The target is Prp, the ribosomal processing cysteine protease from Eubacteriales; the chain used here may be one domain of it. The binder is an antibody Fv, with a heavy and a light variable domain. Residues are numbered sequentially along each chain, not by an antibody scheme. All structures and affinity labels on this page come from computation, not from experiment.

Target sequence: MTIIQIENDPGHYKLVAIGHAGRAEGEDGNLVCAAVSALTQTLVQFCRDRSSRIAQYNDRIGDADIYIRACTIRPDPEISGAFALVETGLRMVEKSNPGRIQIVGGESMHTE

Starting design: VH: EVQLVESGGGLVKPGGSLRLSCAASGFTFSNDDMHWVRQAPGKGLEWVSSISPIGRRTYYADSVKGRFTISRDNSGNSLFLQMNSLRVEDTAVYYCARDDLERLFEEEASGPFNWGQGTLVTVSS VL: QSVLTQTPSASGTPGQRVTISCSGSRSDNRIDLLYWFQQFPGAAPQLLIYRGDRRPSGVPARFSGSKSDTSASLAISGLRSEDEAHYYCAALDLENNSLVFGGGTKVTVL

Predicted structure:
């Protein structure tokens, strides 16, 4: 299962993805992994194209994991909008593929 | 070099309050998650609380929820734990810990997780 | 709430290999981001292994980690008297945004 944590806070934007989505029986390739990769790598490229105006930008891209962090001096509606758009897409994939992907964060999680 | 220095521990009666501080240096404090972890005498490590880089997201163990409040001052490079309604079972050494999540995704990272030296809190009649 | 289970003790003579286990108990038994810490008596913990099998700079190669989705192991090869300590596995649980510790393993060098 792929776990994706998203934080979309004023001036601090983060996405962490770990783990492989398991294949569904009879699936050709891994459609969930392909969808997640397309969405998260689009976010990476979007941020990289704007890195000169992001005060601190870092990403790490591995085989089964991704880390993205963008820190801006002031809240940035364009970067925030990109993270929100990708979160929306990832939640659509999650809803259609229960048990293969899980989105956490984006809203505060209770620790009770 | 990363340094975390806790202060504010001491002896307090049950029902009392203490405020712990952690002074951070040697890294960009505002980039990292921070944690409080405690260890009762002769016992194991127990997570207490965590806070996100800008302080908007806070998390608590069930044993301290409603009694303890984590906060941070990024301009002053300081982490805090306000402890209210203290109980004897809160007696422990309290550690400040830094979690450099970015470095966890590096293969040859140096020190992606750092500990302070701890401050002792004793809750006793 | 996540729980990590460790064996409480392990022992060996100098030069032997000692293995410590850690297992998850989330509802799906997953362990997300895994650490191993070493703690000497009277001292703060120190990072030994991260991401289950990665060794930070300065940690001797005789310490090695392995991890599956549900369990982890720490191995100490060429055991030395200075390895007598408590060892903790810990996980950053991304779903619950908590740092979960195992109960610890006391390693004794005979």
């Amino acid at each position: 299962m792929t776990i994706i944590q998203i934080e979309n806070d004023p001036g601090h934007y983060k996405l962490v993805a770990i783990g492989h989505a398991g294949r569904a029986e009879g699936e050709d390739g891994n459609l969930v992994c392909a969808a997640v990769s397309a969405l998260t790598q689009t976010l990476v490229q979007f941020c990289r194209d704007r890195s000169s105006r992001i005060a601190q930008y870092n990403d790490r891209i591995g085989d089964a994991d991704i880390y993205i962090r963008a820190c801006t001096i002031r809240p940035d509606p364009e970067i925030s909008g990109a993270f929100a758009l990708v979160e929306t897409g990832l939640r659509m994939v999650e809803k259609s593929n229960p048990g293969r992907i899980q989105i956490v964060g984006g809203e505060s999680m209770h620790t009770e | 070099e990363v340094q975390l220095v806790e202060s504010g521990g001491g002896l307090v009666k049950p029902g009392g309050s203490l405020r712990l501080s952690c002074a951070a240096s040697g890294f960009t404090f505002s980039n990292d998650d921070m944690h409080w972890v405690r260890q009762a005498p002769g016992k194991g490590l127990e997570w207490v609380s965590s806070i996100s880089p800008i302080g908007r997201r806070t998390y608590y163990a069930d044993s301290v929820k409603g009694r303890f409040t984590i906060s941070r001052d990024n301009s002053g490079n300081s982490l805090f734990l306000q402890m209210n309604s203290l109980r004897v079972e809160d007696t422990a050494v309290y550690y400040c810990a830094r979690d450099d999540l970015e470095r966890l995704f590096e293969e040859e990272a140096s020190g992606p997780f750092n500990w302070g030296q701890g401050t002792l809190v004793t809750v006793s009649s | 709430q996540s729980v990590l289970t460790q064996t409480p003790s392990a022992s060996g003579t100098p030069g032997q290999r000692v293995t410590i286990s850690c297992s998850g108990s989330r509802s799906d038994n997953r362990i997300d981001l895994l650490y191993w810490f070493q703690q000497f008596p009277g001292a703060a913990p120190q990072l030994l292994i991260y991401r289950g099998d990665r060794r930070p700079s300065g940690v001797p190669a005789r310490f090695s980690g392995s991890k599956s989705d549900t369990s982890a192991s720490l191995a100490i090869s060429g055991l030395r008297s200075e390895d007598e300590a408590h060892y903790y596995c810990a996980a950053l649980d991304l779903e619950n945004n908590s740092l979960v510790f195992g109960g610890g393993t006391k390693v004794t060098v005979l």

In its modelled pose, the starting design lays both chains across a patch of target strands and loops. Heavy R56 and R57 form salt bridges with target D9, while heavy P53 and I54 pack on H12. Heavy L101 and F105 cover a greasy area around V16, I18 and Y67. Heavy E102 and E106 pair with the basic R60, and E102 also reaches R69, which heavy N31 hydrogen-bonds along with Q56. On the light side, R51 forms a salt bridge with target D65, L33 and L94 rest on I18, and E95 and N97 hydrogen-bond Q102 and Q5. This design is the first parent.

### Heavy I54Y with heavy E102V

Mutant: heavy I54Y plus heavy E102V; predicted classification: affinity-reducing. The parent stays as it was. Y54 still packs on target H12 and adds G11. V102 keeps its packing on N58 and Y67 but gives up the salt bridges to R60 and R69. A likely reason is that valine has no charge to offer two arginines, though the pair was only modelled together.

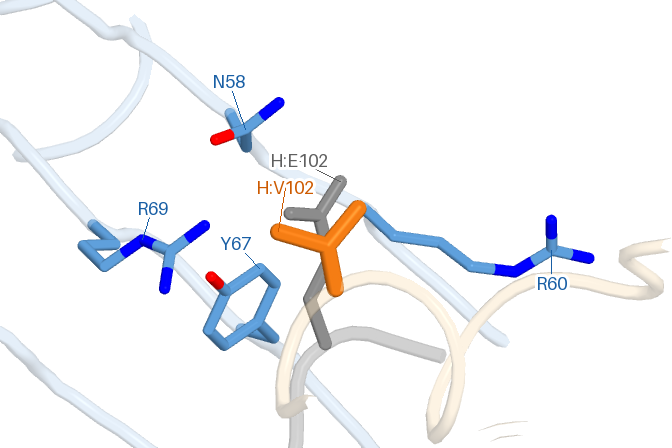
Heavy E102V beside target N58, R60, Y67 and R69, with the old side chain in gray, the new one in orange and target residues in blue. Only one of the repeated predictions is pictured each time, with dashes for its possible hydrogen bonds; the discussion ignores those that don't recur across predictions.

### Light D32E with light N96S

Predicted annotation for light D32E plus light N96S: affinity-neutral. The parent is kept. D32 only grazes target I3 and I18, whereas E32 settles against I18. Position 96 has no steady target contact with either residue. The acid at 32 keeps its charge, which probably explains why little changes.

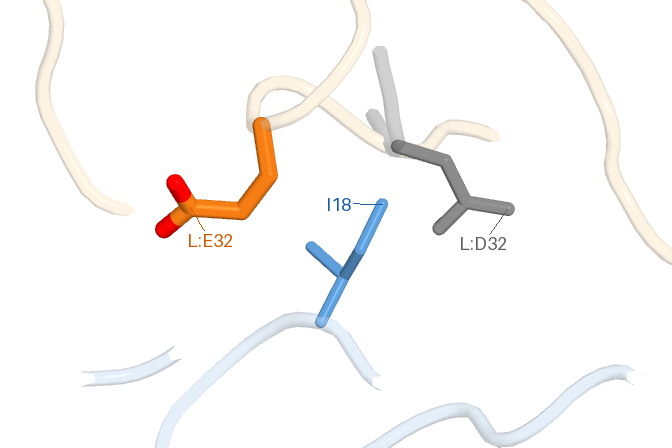
Light D32E beside target I18.

### Heavy R57N with light N97H

With heavy R57N and light N97H, the predicted affinity of the binder for the target falls sharply, and the parent is retained. In the parent, heavy R57 packs on target E7 and forms a salt bridge with D9, while light N97 hydrogen-bonds Q5. The model cannot place the variant reliably, so its contacts are unknown. Asparagine does lack the positive charge that D9 would attract, which may be part of the loss.

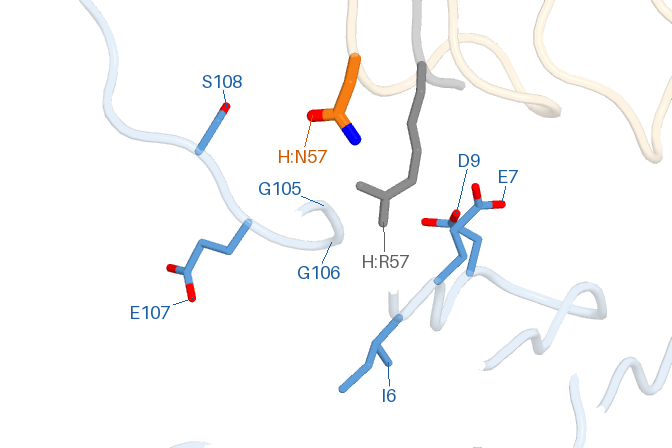
Heavy R57N near target E7, D9 and the G105 to S108 loop.

### Heavy N31H with light R51K

Against the target, the variant with heavy N31H and light R51K is predicted to perform worse than the parent, which carries on. H31 keeps a hydrogen bond to target Q56, packs on Q56 and R69, and bonds R69 through its backbone. K51 keeps the salt bridge to D65. What disappears is heavy L101's packing on K14, V16 and Y67. The contacts do not show why L101 lets go, or which substitution is responsible.

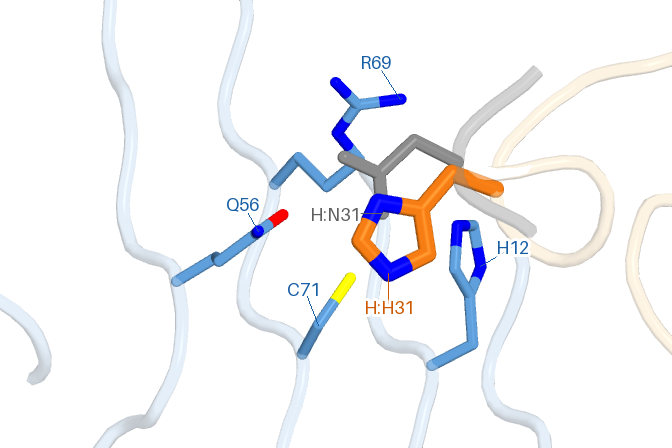
Heavy N31H with target H12, Q56, R69 and C71.

### Heavy N31D with light R51N

As a result of heavy N31D and light R51N, much affinity toward the target is predicted to be lost. The parent is unchanged. Its heavy N31 hydrogen-bonds target Q56 and R69, and its light R51 pairs with D65. No dependable pose emerges for the variant. Asparagine at light 51 cannot offer D65 an opposite charge, a plausible contributor, but the two substitutions cannot be separated.

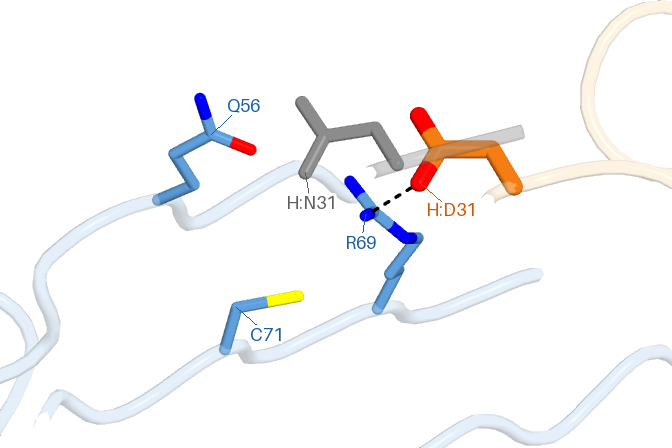
Heavy N31D with target Q56, R69 and C71.

### Heavy F105M with light N29V

Versus the parent, the variant with heavy F105M and light N29V is probably the stronger binder, by prediction, and it becomes the new parent. M105 still packs on target I18, R60, D65 and Y67, giving up only V16. Light 29 has no steady target contact before or after. Elsewhere, heavy R57 gains a hydrogen bond to the backbone of G106 and light R30 one to the backbone of I18, while heavy L101 loses K14 and V16 and light L94 loses I18. Methionine is nonpolar like phenylalanine, so it probably still suits this greasy surface.

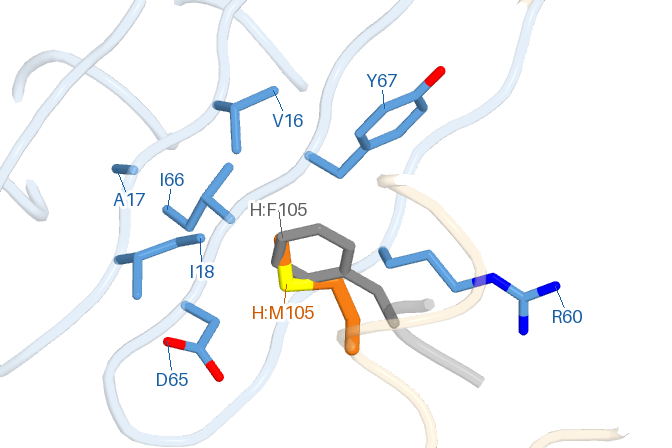
Heavy F105M over target V16, I18, R60, D65, I66 and Y67.

### Heavy P53T with light L94F

Mutant: heavy P53T plus light L94F; predicted classification: affinity-reducing. The parent stands. T53 trades packing on target H12 for a hydrogen bond to E7. F94 still packs on I3 but loses the backbone hydrogen bond to Q5. Heavy L101 swaps Y67 for V16, M105 adds I66, and R57 loses both E7 and the G106 backbone. The lost R57 contacts may outweigh the new ones, but neither substitution can be blamed alone.

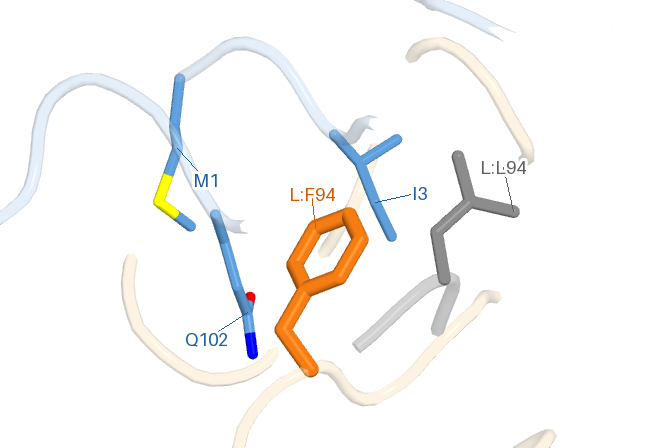
Light L94F with target M1, I3 and Q102.

### Heavy R57N with light R51L

Predicted annotation for heavy R57N plus light R51L: strongly affinity-reducing. The parent remains. It uses heavy R57 to pack on target E7 and S108, pair with D9 and hydrogen-bond the G106 backbone, and light R51 to pair with D65. The variant has no trustworthy pose. Both substitutions remove a positive charge that faces an acid, which fits the drop without dividing it between them.

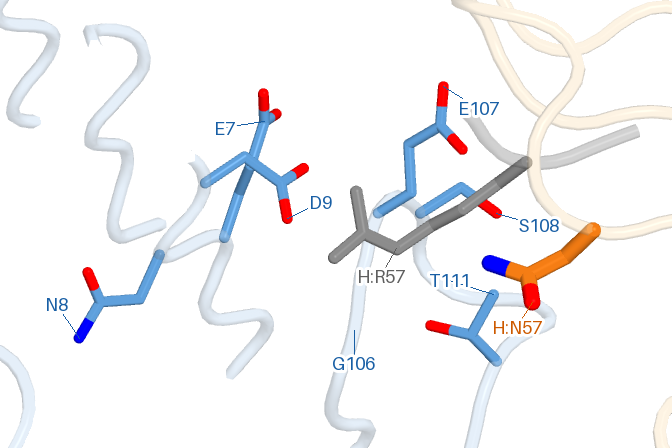
Heavy R57N with target E7, D9, G106, E107 and S108.

### Heavy S52N with light I31G

With heavy S52N and light I31G, the predicted affinity of the binder for the target rises, and this variant is the new parent. S52 merely skims target E7, while N52 hydrogen-bonds it. Light 31 has no steady target contact either way. Heavy S30 gains a backbone hydrogen bond to R69 and M105 gains I66. In exchange, heavy N31 stops packing on R69, and E102 loses N58 and its salt bridge with R69. The new polar contact with E7 is a reasonable explanation, though not an isolated one.

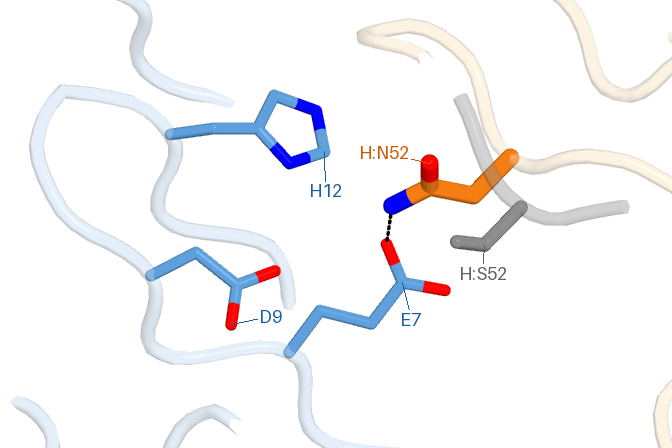
Heavy S52N with target E7, D9 and H12.

### Heavy T58S with heavy L101S

Against the target, the variant with heavy T58S and heavy L101S is predicted to perform far worse than the parent, which is kept. Position 58 has no steady target contact in either version. L101 packs on target Y67, and S101 touches nothing steadily. Heavy D33 also loses its salt bridge with K14, and E102 loses its packing and salt bridge with R60. Serine is small and polar, so it probably cannot replace leucine's greasy contact.

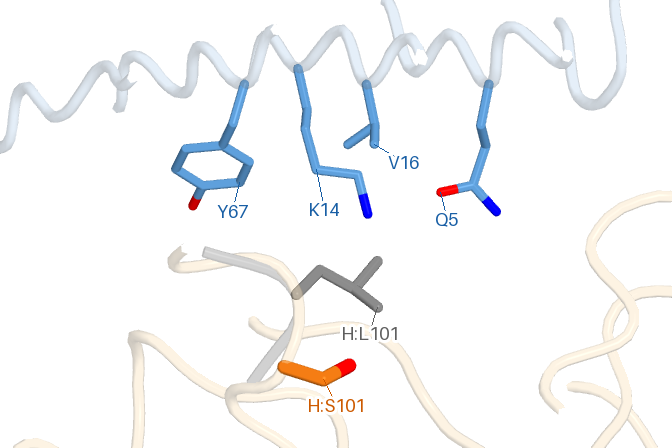
Heavy L101S with target Q5, K14, V16 and Y67.

### Heavy M105N with light R51Y

As a result of heavy M105N and light R51Y, affinity toward the target is predicted to be lost, and the parent holds. M105 packs on target I18, D65, I66 and Y67, whereas N105 only packs on and hydrogen-bonds D65. Y51 replaces a salt bridge to D65 with a hydrogen bond. Heavy E102 also loses R60. Polar asparagine is probably a poor match for the greasy residues that M105 covers.

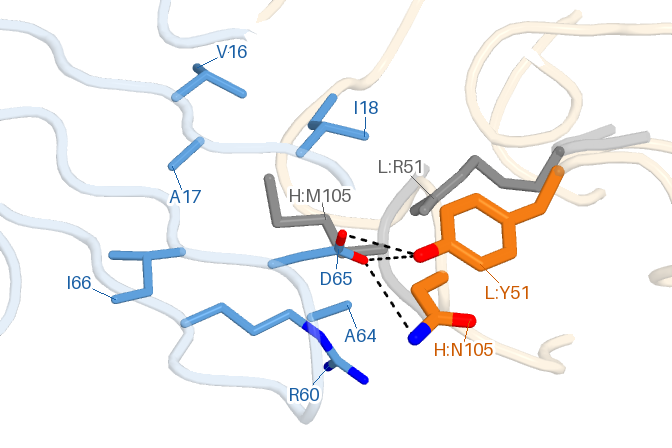
Heavy M105N and light R51Y around target V16, I18, R60, D65 and I66.

### Heavy R57F with light N97K

Versus the parent, the variant with heavy R57F and light N97K is probably much the weaker binder, by prediction, and the parent stays. F57 packs on target G106 but loses E7, D9 and the hydrogen bond to the G106 backbone. K97 keeps the hydrogen bond to Q5, yet brings its positive charge near K14. Heavy R56 takes up a salt bridge with D9, while N52 loses E7 and M105 loses I66. An uncharged ring probably suits this acidic corner poorly.

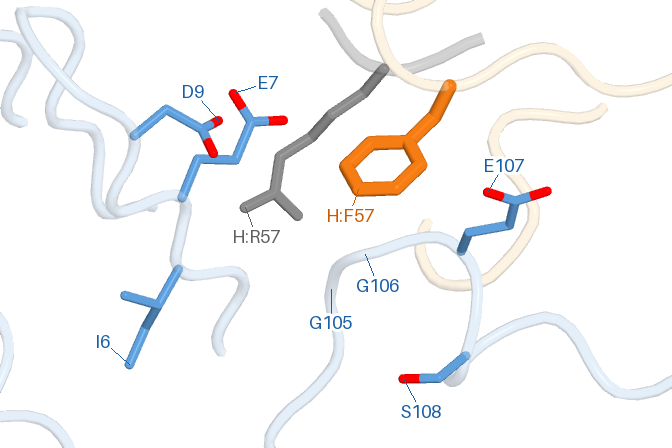
Heavy R57F with target E7, D9 and the G105 to S108 loop.

### Heavy E102P with light R30T

Mutant: heavy E102P plus light R30T; predicted classification: strongly affinity-reducing. The parent is retained. P102 packs on target V16 and Y67 but abandons R60, both packing and salt bridge. T30 only brushes I3, losing R30's hydrogen bonds to the backbones of M1 and I18. Heavy L101 also leaves Y67. Proline carries no charge to pair with R60, a likely part of the loss.

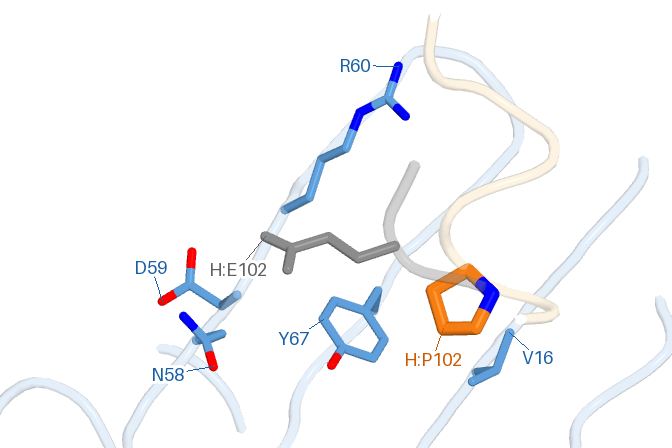
Heavy E102P with target V16, N58, D59, R60 and Y67.

### Heavy R57L with heavy E106Y

Predicted annotation for heavy R57L plus heavy E106Y: affinity-reducing. The parent is unchanged. L57 still packs on target E7 but loses D9 and the G106 backbone. Y106 still packs on R60 without the salt bridge. Heavy R56 picks up a salt bridge with D9, but E102 loses R60 and P53 loses H12. Both new residues are uncharged where the parent pairs opposite charges, which probably matters.

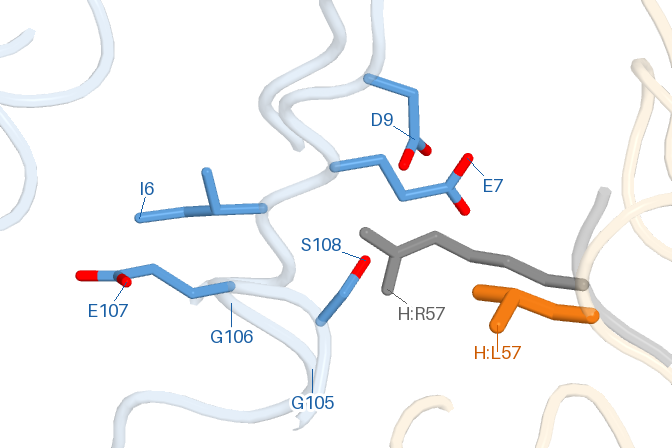
Heavy R57L with target E7, D9 and the G105 to S108 loop.

### Heavy N52R with light R30M

With heavy N52R and light R30M, the predicted affinity of the binder for the target falls sharply, and the parent is kept. R52 forms a salt bridge with target E7 but sits near the like-charged K14. M30 has no steady contact, so the bonds to the M1 and I18 backbones and the packing on I3 vanish. The whole pose shifts, and heavy D33 loses its salt bridge with K14. Repulsion from K14 may contribute.

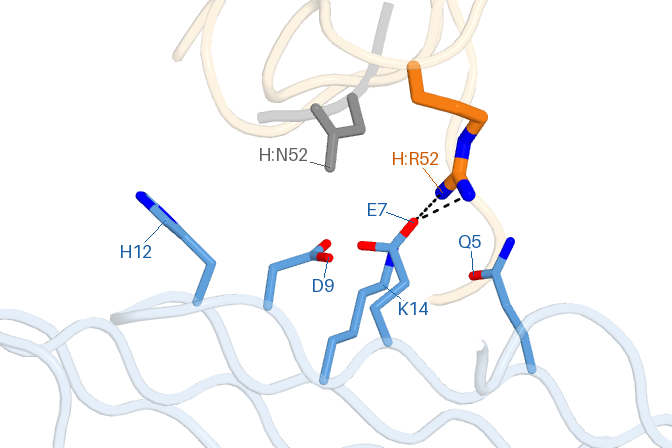
Heavy N52R with target Q5, E7, D9, H12 and K14.

### The resulting design

The overall best is the variant that introduced heavy S52N and light I31G, which also carries heavy F105M and light N29V. It is predicted to bind better than the starting design.

Final design: VH: EVQLVESGGGLVKPGGSLRLSCAASGFTFSNDDMHWVRQAPGKGLEWVSSINPIGRRTYYADSVKGRFTISRDNSGNSLFLQMNSLRVEDTAVYYCARDDLERLMEEEASGPFNWGQGTLVTVSS VL: QSVLTQTPSASGTPGQRVTISCSGSRSDVRGDLLYWFQQFPGAAPQLLIYRGDRRPSGVPARFSGSKSDTSASLAISGLRSEDEAHYYCAALDLENNSLVFGGGTKVTVL

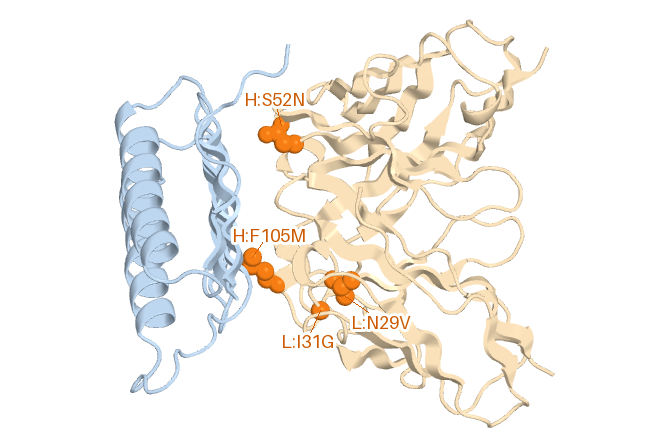
The whole final complex, with target in pale blue, binder in pale orange and side chains that differ from the start as orange spheres.

### What this target wants from a binder

The predictions favor a binder that matches charge on the edges of the site and stays greasy in the middle. Heavy R57 is the most consistent case: asparagine, phenylalanine and leucine all do worse there, always alongside a second substitution. A long, positive side chain facing target E7, D9 and G106 is favored. Light R51 opposite D65 looks similar, but even lysine, which keeps the salt bridge, appears in a weaker pair, so charge alone may not suffice.

Target R60 favors acids at heavy E102 and E106; uncharged replacements at either appear only in weaker variants. Over I18, I66 and Y67, heavy 105 favors a nonpolar side chain, with methionine in a better pair and asparagine in a worse one. Heavy L101 likewise seems best left greasy. At heavy 52, asparagine hydrogen-bonding E7 is favored over arginine, which comes close to K14. Light R30 seems worth keeping for its backbone contacts, and light 32 tolerates either acid.

The advice is softer for heavy N31, P53 and I54 and for light L94 and N97, whose replacements all came in weaker pairs. What the predictions disfavor most clearly is removing charge opposite D9, D65 or R60, putting polar residues over the greasy center, and adding positive charge near K14.